# Side-chain changes in a nanobody designed against L-dopachrome isomerase

The nanobody covers a surface of cyanobacterial L-dopachrome isomerase where helices meet several loops, mixing acidic side chains, nonpolar patches and exposed backbone. Every structure and effect described here is a computer prediction, with no binding measured.

Target sequence: MPLIKVKTSVSTPEKSQIESLLKVLSAKLAQHTGKPESYVMKAFEAEVPMTFAGTTEPVCYLEIKSVGTMKPEQTKAMSQDFCQEINQFLNVPKNRIYIDSLHL

Starting nanobody: QVQLVESGGGVVQAGGSLRLSCAASGSGFSIYSMAWYRQAPGNVRRLVAAIRVASGATNYEDSVRGRFTISRDNAENTVSLQMNSLKPEDTAIYYCNVISKNRSTGRWYKSWGQGTQVTVSS

Here is the predicted structure of the unmutated complex.
């Protein structure tokens, strides 16, 4: 089962913004993998105690688990798209967005 | 919490300009970033421009790059958005946003203004 999990240190956004972000990320996953969005599990967690580079400044961690093989250039393109969407929705700086992709 | 008051919205012809302003007030917080979001009818709020307080670094949505300029007055905790070469698709409610840290608890908050309408007629 594919999984998209978002964790961030900032306060909880409005429910509609969360739903829209998760919908966009799911669509981007399907676009980059060439696979349908069906059965993608998506979760969002805010107000997580987090540090990065020795500070507690706003940060976001995105975990993606999916089935199949991706070439490095596909993974890079997908990560750039996800990073852009996280920045656009949450206003977390792009250099503080960490994306972990696991393809089985 | 941080209180935000936006001003400067209105109706303008395509190709025109507007300047939005947002004043942040409150105590016990350190402001990390100030931003403008917009929400067109039937859509969700999305970032238009942001500025980081400490570095002055800016970030813009692609569709406004080169036309809009975000700036900040540190002494007044005021952020402004100069909007030039306005297009009908820029029509939206514009919201001021602040990311701040509560100094007592260390928690990070996002605070919103009530919004100001910008309408660009063709």
């Amino acid at each position: 089962m594919p999984l998209i999990k978002v964790k961030t240190s900032v306060s909880t956004p409005e429910k509609s913004q969360i739903e829209s972000l998760l919908k966009v990320l799911s669509a981007k996953l399907a676009q980059h993998t060439g696979k349908p969005e069906s059965y993608v599990m998506k979760a969002f967690e805010a107000e997580v105690p987090m540090t990065f580079a020795g500070t507690t400044e706003p940060v976001c961690y995105l975990e993606i688990k999916s089935v199949g093989t991706m070439k490095p250039e596909q993974t890079k393109a997908m990560s750039q798209d996800f990073c852009q969407e996280i920045n656009q929705f949450l206003n977390v700086p792009k250099n503080r967005i960490y994306i972990d992709s696991l393809h089985l | 919490q941080v209180q935000l008051v936006e001003s400067g919205g209105g109706v303008v012809q395509a190709g025109g300009s507007l300047r939005l302003s947002c004043a942040a007030s409150g105590s016990g917080f350190s402001i990390y970033s100030m931003a403008w979001y917009r929400q067109a009818p039937g859509n969700v709020r999305r970032l238009v421009a942001a500025i980081r307080v400490a570095s002055g670094a800016t970030n813009y949505e692609d569709s406004v790059r080169g036309r809009f300029t975000i700036s900040r007055d540190n002494a007044e905790n005021t952020v402004s958005l100069q909007m030039n070469s306005l297009k009908p698709e820029d029509t939206a409610i514009y919201y001021c946003n602040v990311i701040s840290k509560n100094r007592s608890t260390g928690r990070w908050y996002k605070s919103w203004g009530q919004g100001t309408q910008v309408t660009v007629s063709s």

Numbering is sequential along each chain, without an antibody scheme. Target residues are labelled as such; all others are the nanobody's. Each mutant is built from and compared with the reference, the best design so far.

## 1. A50->E and R107->N

A50 in CDR2 grazes target N91, and R107 in CDR3 forms a salt bridge with target E47. Computed binding goes down. No reliable pose emerges; losing the charge pair or crowding position 50 could be responsible.

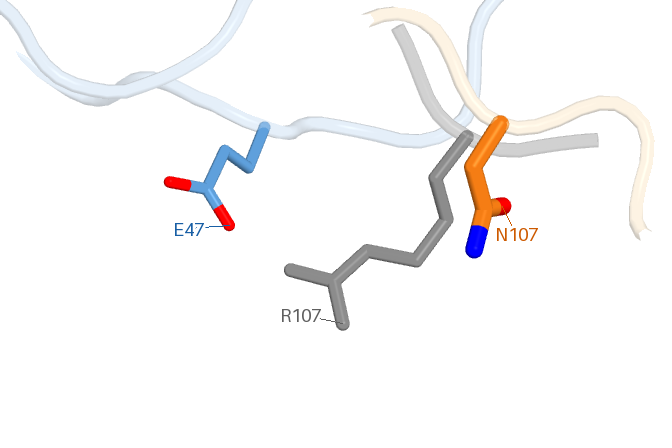
R107->N beside target E47, with the old side chain gray, the new one orange and target residues blue. Only one of the repeated predictions is pictured each time, with dashes for its possible hydrogen bonds; some don't hold up in repeat predictions, and the text doesn't count them.

## 2. S33->G and N97->Y

S33 in CDR1 hydrogen-bonds to target N91, which N97 in CDR3 only brushes. The mutant underperforms in silico, and its placement is uncertain. Glycine has no hydroxyl to offer, and tyrosine may be too bulky here.

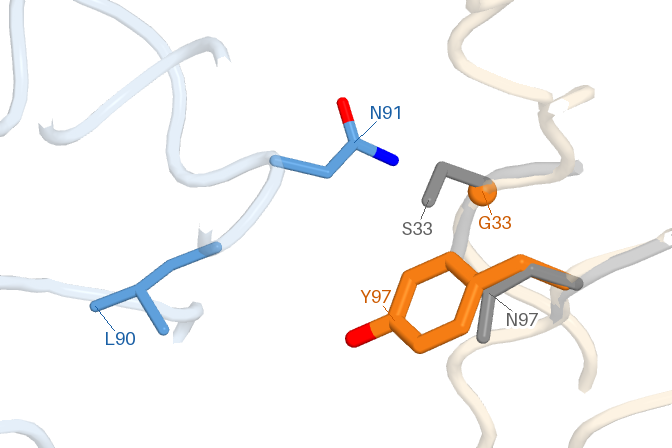
N97->Y and S33->G laid onto the reference pose, near target L90 and N91.

## 3. Y109->A and K110->A

In CDR3, Y109 skims target S11. K110 rests against target V10 and hydrogen-bonds to target S11 and the backbone of target L90. Computed binding goes up, making this the reference.

A110 keeps only the main-chain bond to target S11, and A109 makes little contact. The backbone of framework R45 gains a bond to target Q17, while R52 in CDR2 leaves target N91 and P93. Trimming the loop may let the nanobody settle differently.

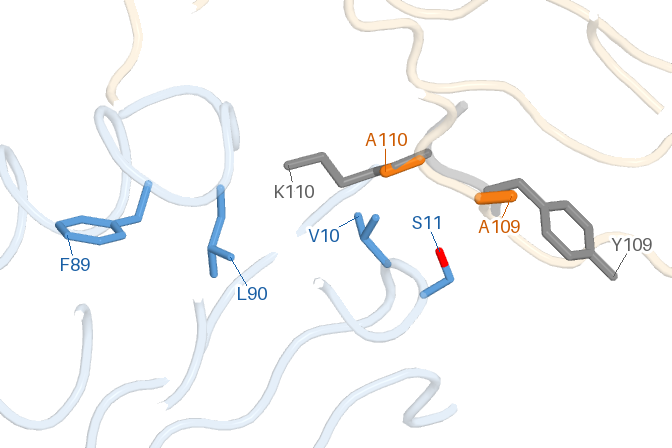
K110->A and Y109->A with target V10, S11, F89 and L90.

## 4. Y32->H and N97->L

Y32 in CDR1 lies against target E57, P58 and P93; N97 is marginally in touch with target N91. Computed binding falls sharply, with no dependable pose. Histidine may cover the prolines less well, and leucine's side chain cannot hydrogen-bond.

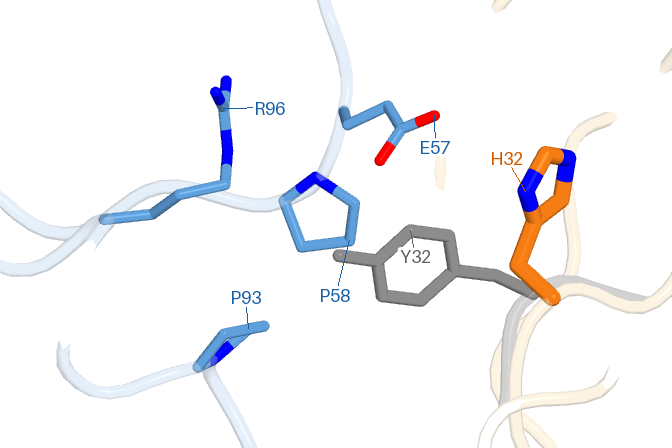
Y32->H near target E57, P58, P93 and R96.

## 5. S33->I and R107->K

S33 bonds to target N91, and R107 pairs with target E47. This mutant underperforms in silico. I33 leans on target P93, K107 finds no stable partner, and framework Y37 loses its bond to the target F89 backbone. New bonds from Y32 to target E57 and N97 to target N91 apparently do not compensate.

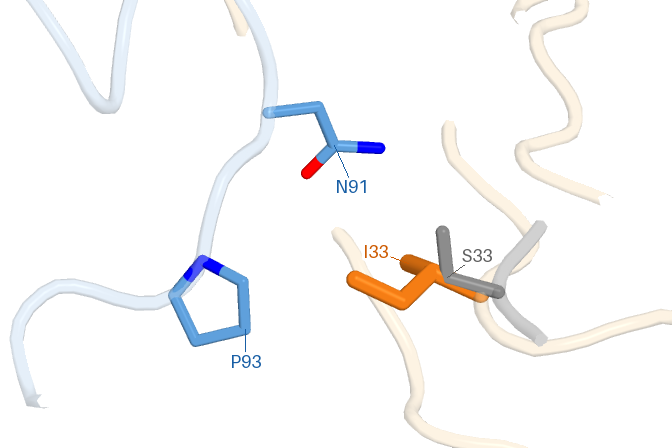
S33->I with target N91 and P93.

## 6. W108->N and A109->Y

W108 in CDR3 nestles among target V10, T56, E57 and P58, bonding to the backbones of target S11 and T56. A109 lightly meets target V10 and S11. Computed binding is essentially unchanged, and the reference stays.

N108 retains the target T56 bond and P58 contact and adds a bond to target S9, perhaps offsetting the lost ring. Y109 skims target S11, and R107 loses its salt bridge.

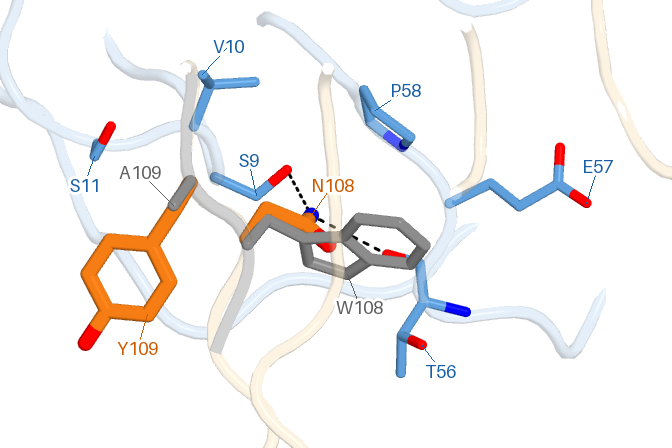
W108->N and A109->Y with target S9, V10, S11, T56, E57 and P58.

## 7. K101->F and A109->Y

K101 in CDR3 now just reaches target T56, while A109 grazes target V10 and S11. The mutant performs about level in silico and is not kept. F101 has no persistent contact, Y109 rests on target S11, and framework R46 gains contact with target F89. Both substituted positions seem peripheral.

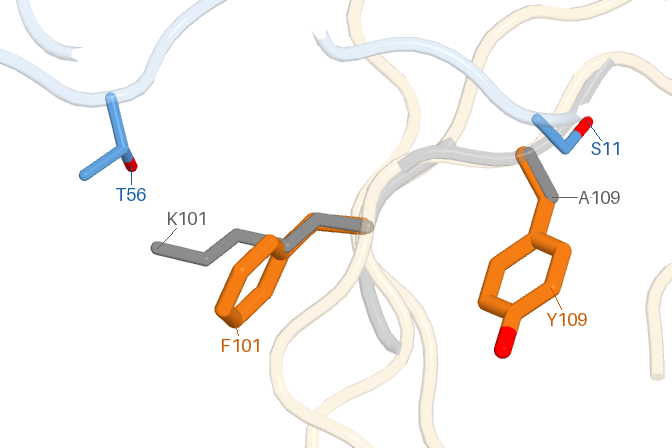
A109->Y and K101->F with target S11 and T56.

## 8. K101->H and A110->R

K101 brushes target T56, and A110 holds target S11 through its main chain. The pair outperforms the reference in silico and replaces it.

H101 has no lasting partner. R110 keeps the main-chain bond, lies along target V10 and bonds to the target F89 backbone. Arginine's reach and hydrogen-bond donors plausibly suit the carbonyls at this helix end, though its effect is not isolated.

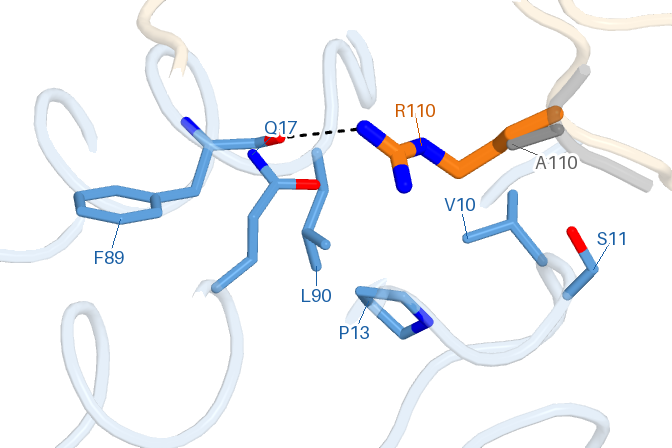
A110->R among target V10, S11, P13, Q17, F89 and L90.

## 9. S33->A and I99->G

Both residues meet target N91, S33 by a hydrogen bond and I99 in CDR3 by close packing. Computed binding drops steeply, and the complex is poorly defined. Removing the hydroxyl and a whole side chain probably leaves that asparagine unsupported.

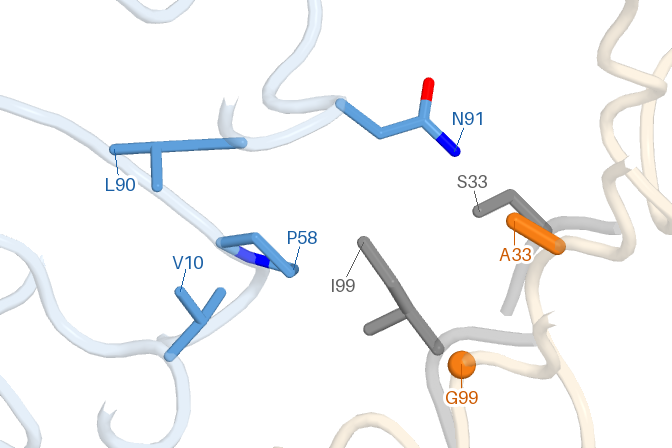
I99->G and S33->A near target V10, P58, L90 and N91.

## 10. R52->L and N59->D

In CDR2, R52 now forms a salt bridge with target E57, and N59 bonds to target N87. The mutant underperforms badly in silico, without a trustworthy pose. Leucine cannot pair with glutamate, and aspartate lacks asparagine's side-chain donor; either could matter.

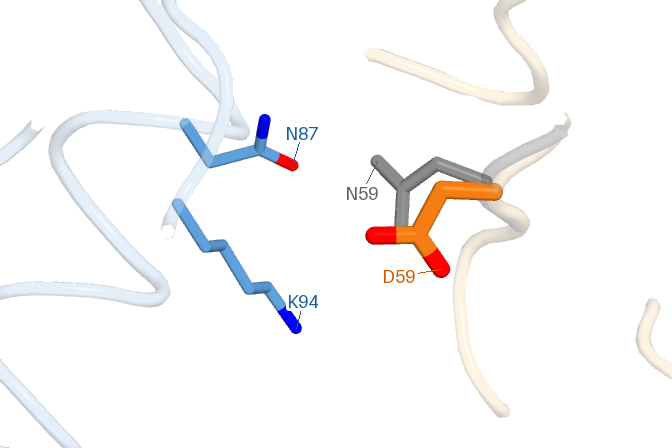
N59->D laid onto the reference pose, near target N87 and K94.

## 11. Y32->D and R107->Y

Y32 covers target E57, P58 and P93, while R107 pairs with target E47. Computed binding goes far down, and no arrangement is convincing. Aspartate would replace a ring with negative charge beside a glutamate, a likely liability on top of losing the salt bridge.

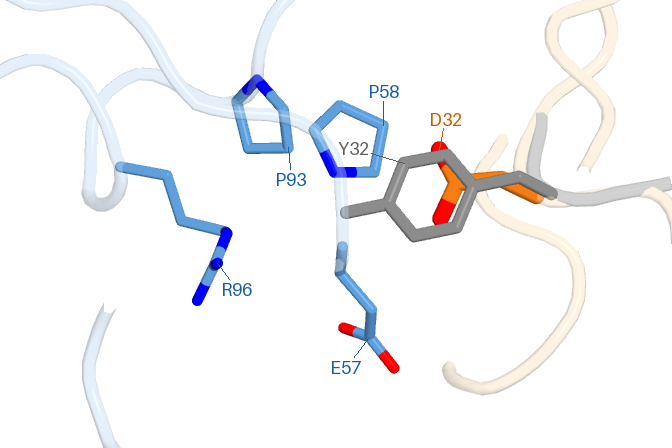
Y32->D near target E57, P58, P93 and R96.

## 12. S33->R and R107->N

The bond from S33 to target N91 and the bridge from R107 to target E47 are both in place beforehand. A large fall in computed binding follows, with the pose unresolved. Arginine may not fit serine's space, and N107 is uncharged.

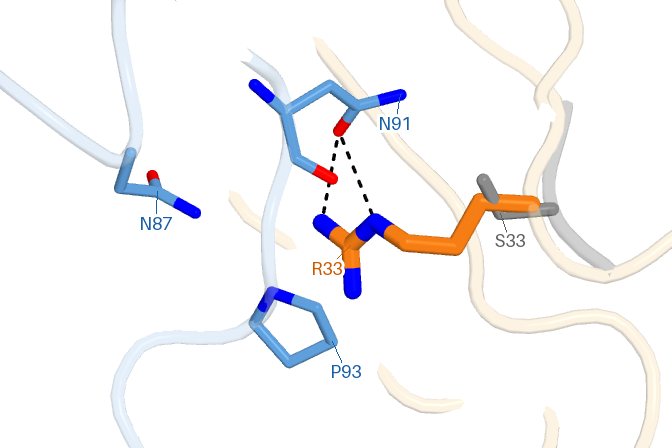
S33->R near target N87, N91 and P93.

## 13. N59->L and R110->F

N59 bonds to target N87; R110 contacts target V10 and bonds to target S11 and the F89 backbone. The mutant heavily underperforms in silico. L59 scarcely reaches target N87. F110 keeps the main-chain bond and meets target V10, P13 and L90, but nonpolar contact seemingly cannot replace the lost polar bonds.

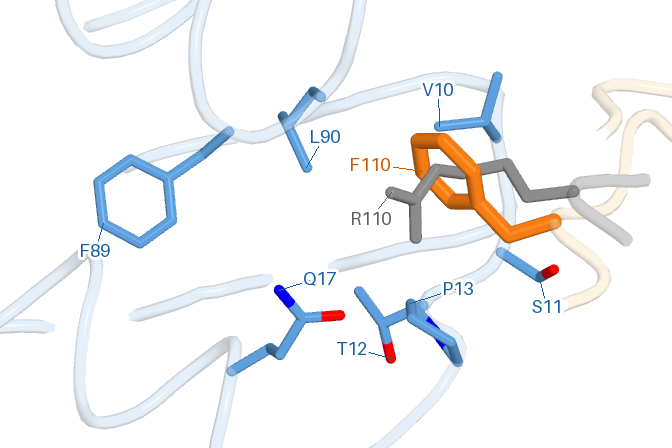
R110->F among target V10, S11, P13, F89 and L90.

## 14. N97->Q and I99->T

N97 grazes target N91, and I99 presses against it. Computed binding goes up, and this becomes the reference.

Q97 hydrogen-bonds to target N91, while T99 only brushes it and target P58. Y37 gains contact with target N91 and a bond to its backbone, and framework V44 meets target Q17. The longer amide and smaller neighbour may together seat the asparagine better.

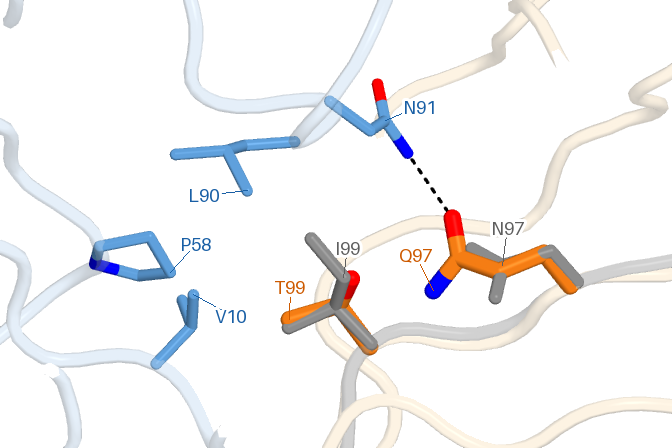
I99->T and N97->Q with target V10, P58, L90 and N91.

## 15. Y32->R and R110->Q

Y32 spans target E57, P58 and P93. R110 now lies against target V10 and L90, bonding to target S11 and the F89 and L90 backbones. In silico, the mutant underperforms by a wide margin.

R32 forms a salt bridge with target E57 but abandons the prolines. Q110 loses the target F89 bond and its packing against target L90. Y37, R46 and W108 also shed contacts, suggesting a looser fit overall.

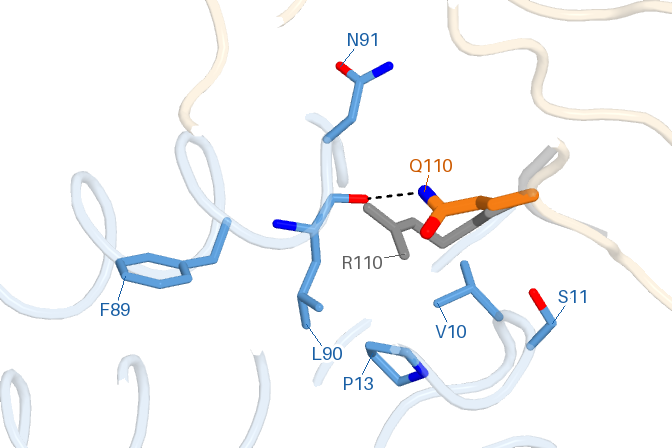
R110->Q among target V10, S11, P13, F89, L90 and N91.

## 16. A109->L and R110->I

A109 skims target S11, while R110 links target V10 and S11 to the target F89 and L90 backbones. Computed binding goes down markedly.

L109 remains peripheral, and I110 keeps only target V10 and S11. Y37 shifts its bond from target F89 to target Q88, which framework L47 also bonds to. Isoleucine cannot donate to the helix end, but the earlier alanine could not either, so that is at most a partial explanation.

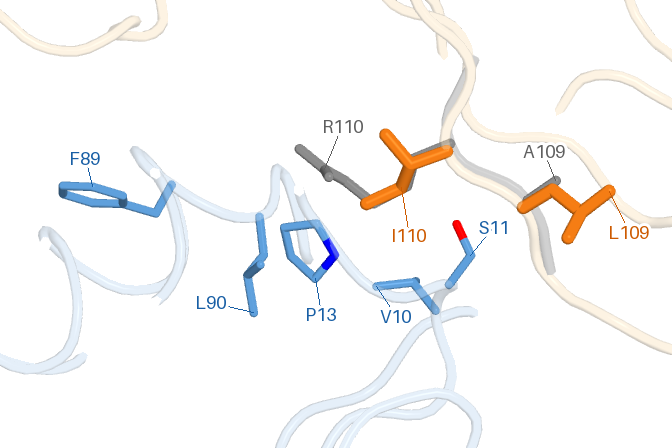
R110->I and A109->L with target V10, S11, P13, F89 and L90.

## 17. Y32->W and S33->Y

Y32 sits on target E57, P58 and P93, and S33 bonds to target N91. The mutant strongly underperforms in silico. W32 touches only target E57, while Y33 takes over the prolines without bonding to target N91. R52 gains a bridge to target E57, but Y37 loses packing against target F89. The enlarged CDR1 probably disturbs the fit.

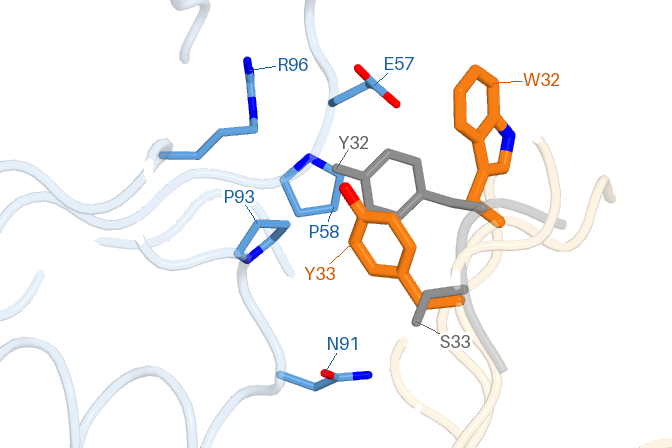
S33->Y and Y32->W with target E57, P58, N91, P93 and R96.

## What the predictions favor

Mutant 14 is the best overall, with a confidently modelled interface and computed binding far above the start. It carries N97->Q, I99->T, K101->H, Y109->A and K110->R.

Final nanobody: QVQLVESGGGVVQAGGSLRLSCAASGSGFSIYSMAWYRQAPGNVRRLVAAIRVASGATNYEDSVRGRFTISRDNAENTVSLQMNSLKPEDTAIYYCQVTSHNRSTGRWARSWGQGTQVTVSS

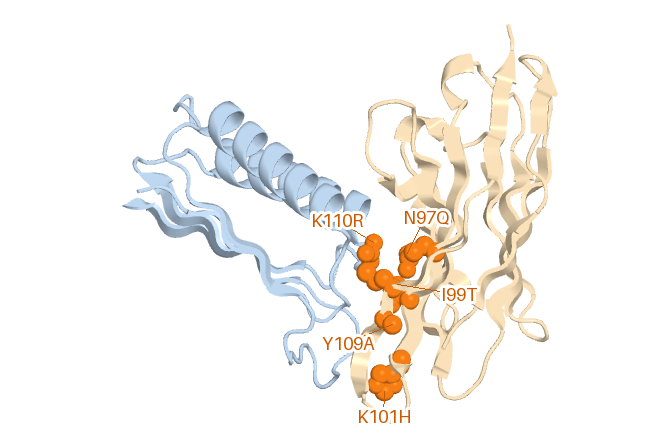
The final complex, with the target pale blue, the nanobody pale orange and side chains that differ from the start as orange spheres.

Substitutions came in pairs, so single-position preferences are inferences. The predictions favor surrounding target N91 with polar partners: a small hydroxyl at 33, glutamine at 97 beside threonine at 99, and Y37. They also favor tyrosine at 32 over target P58 and P93, an amide at 59 for target N87, and arginine at 110 reaching the target F89 and L90 backbones.

The unvaried framework carries much of the remaining interface. V44 and L47 supply nonpolar contact with the helices, while R45 and R46 pair with target E14 and E85. W108 makes broad contact, although asparagine is tolerated there alongside Y109. Positions 101 and 109 appear less demanding.

The models argue against removing or enlarging the side chain at 33, replacing Y32, or exchanging R110 for a bulky nonpolar residue or glutamine. Every mutant replacing R107 also underperforms, though its salt bridge seems dispensable and is absent from the final model.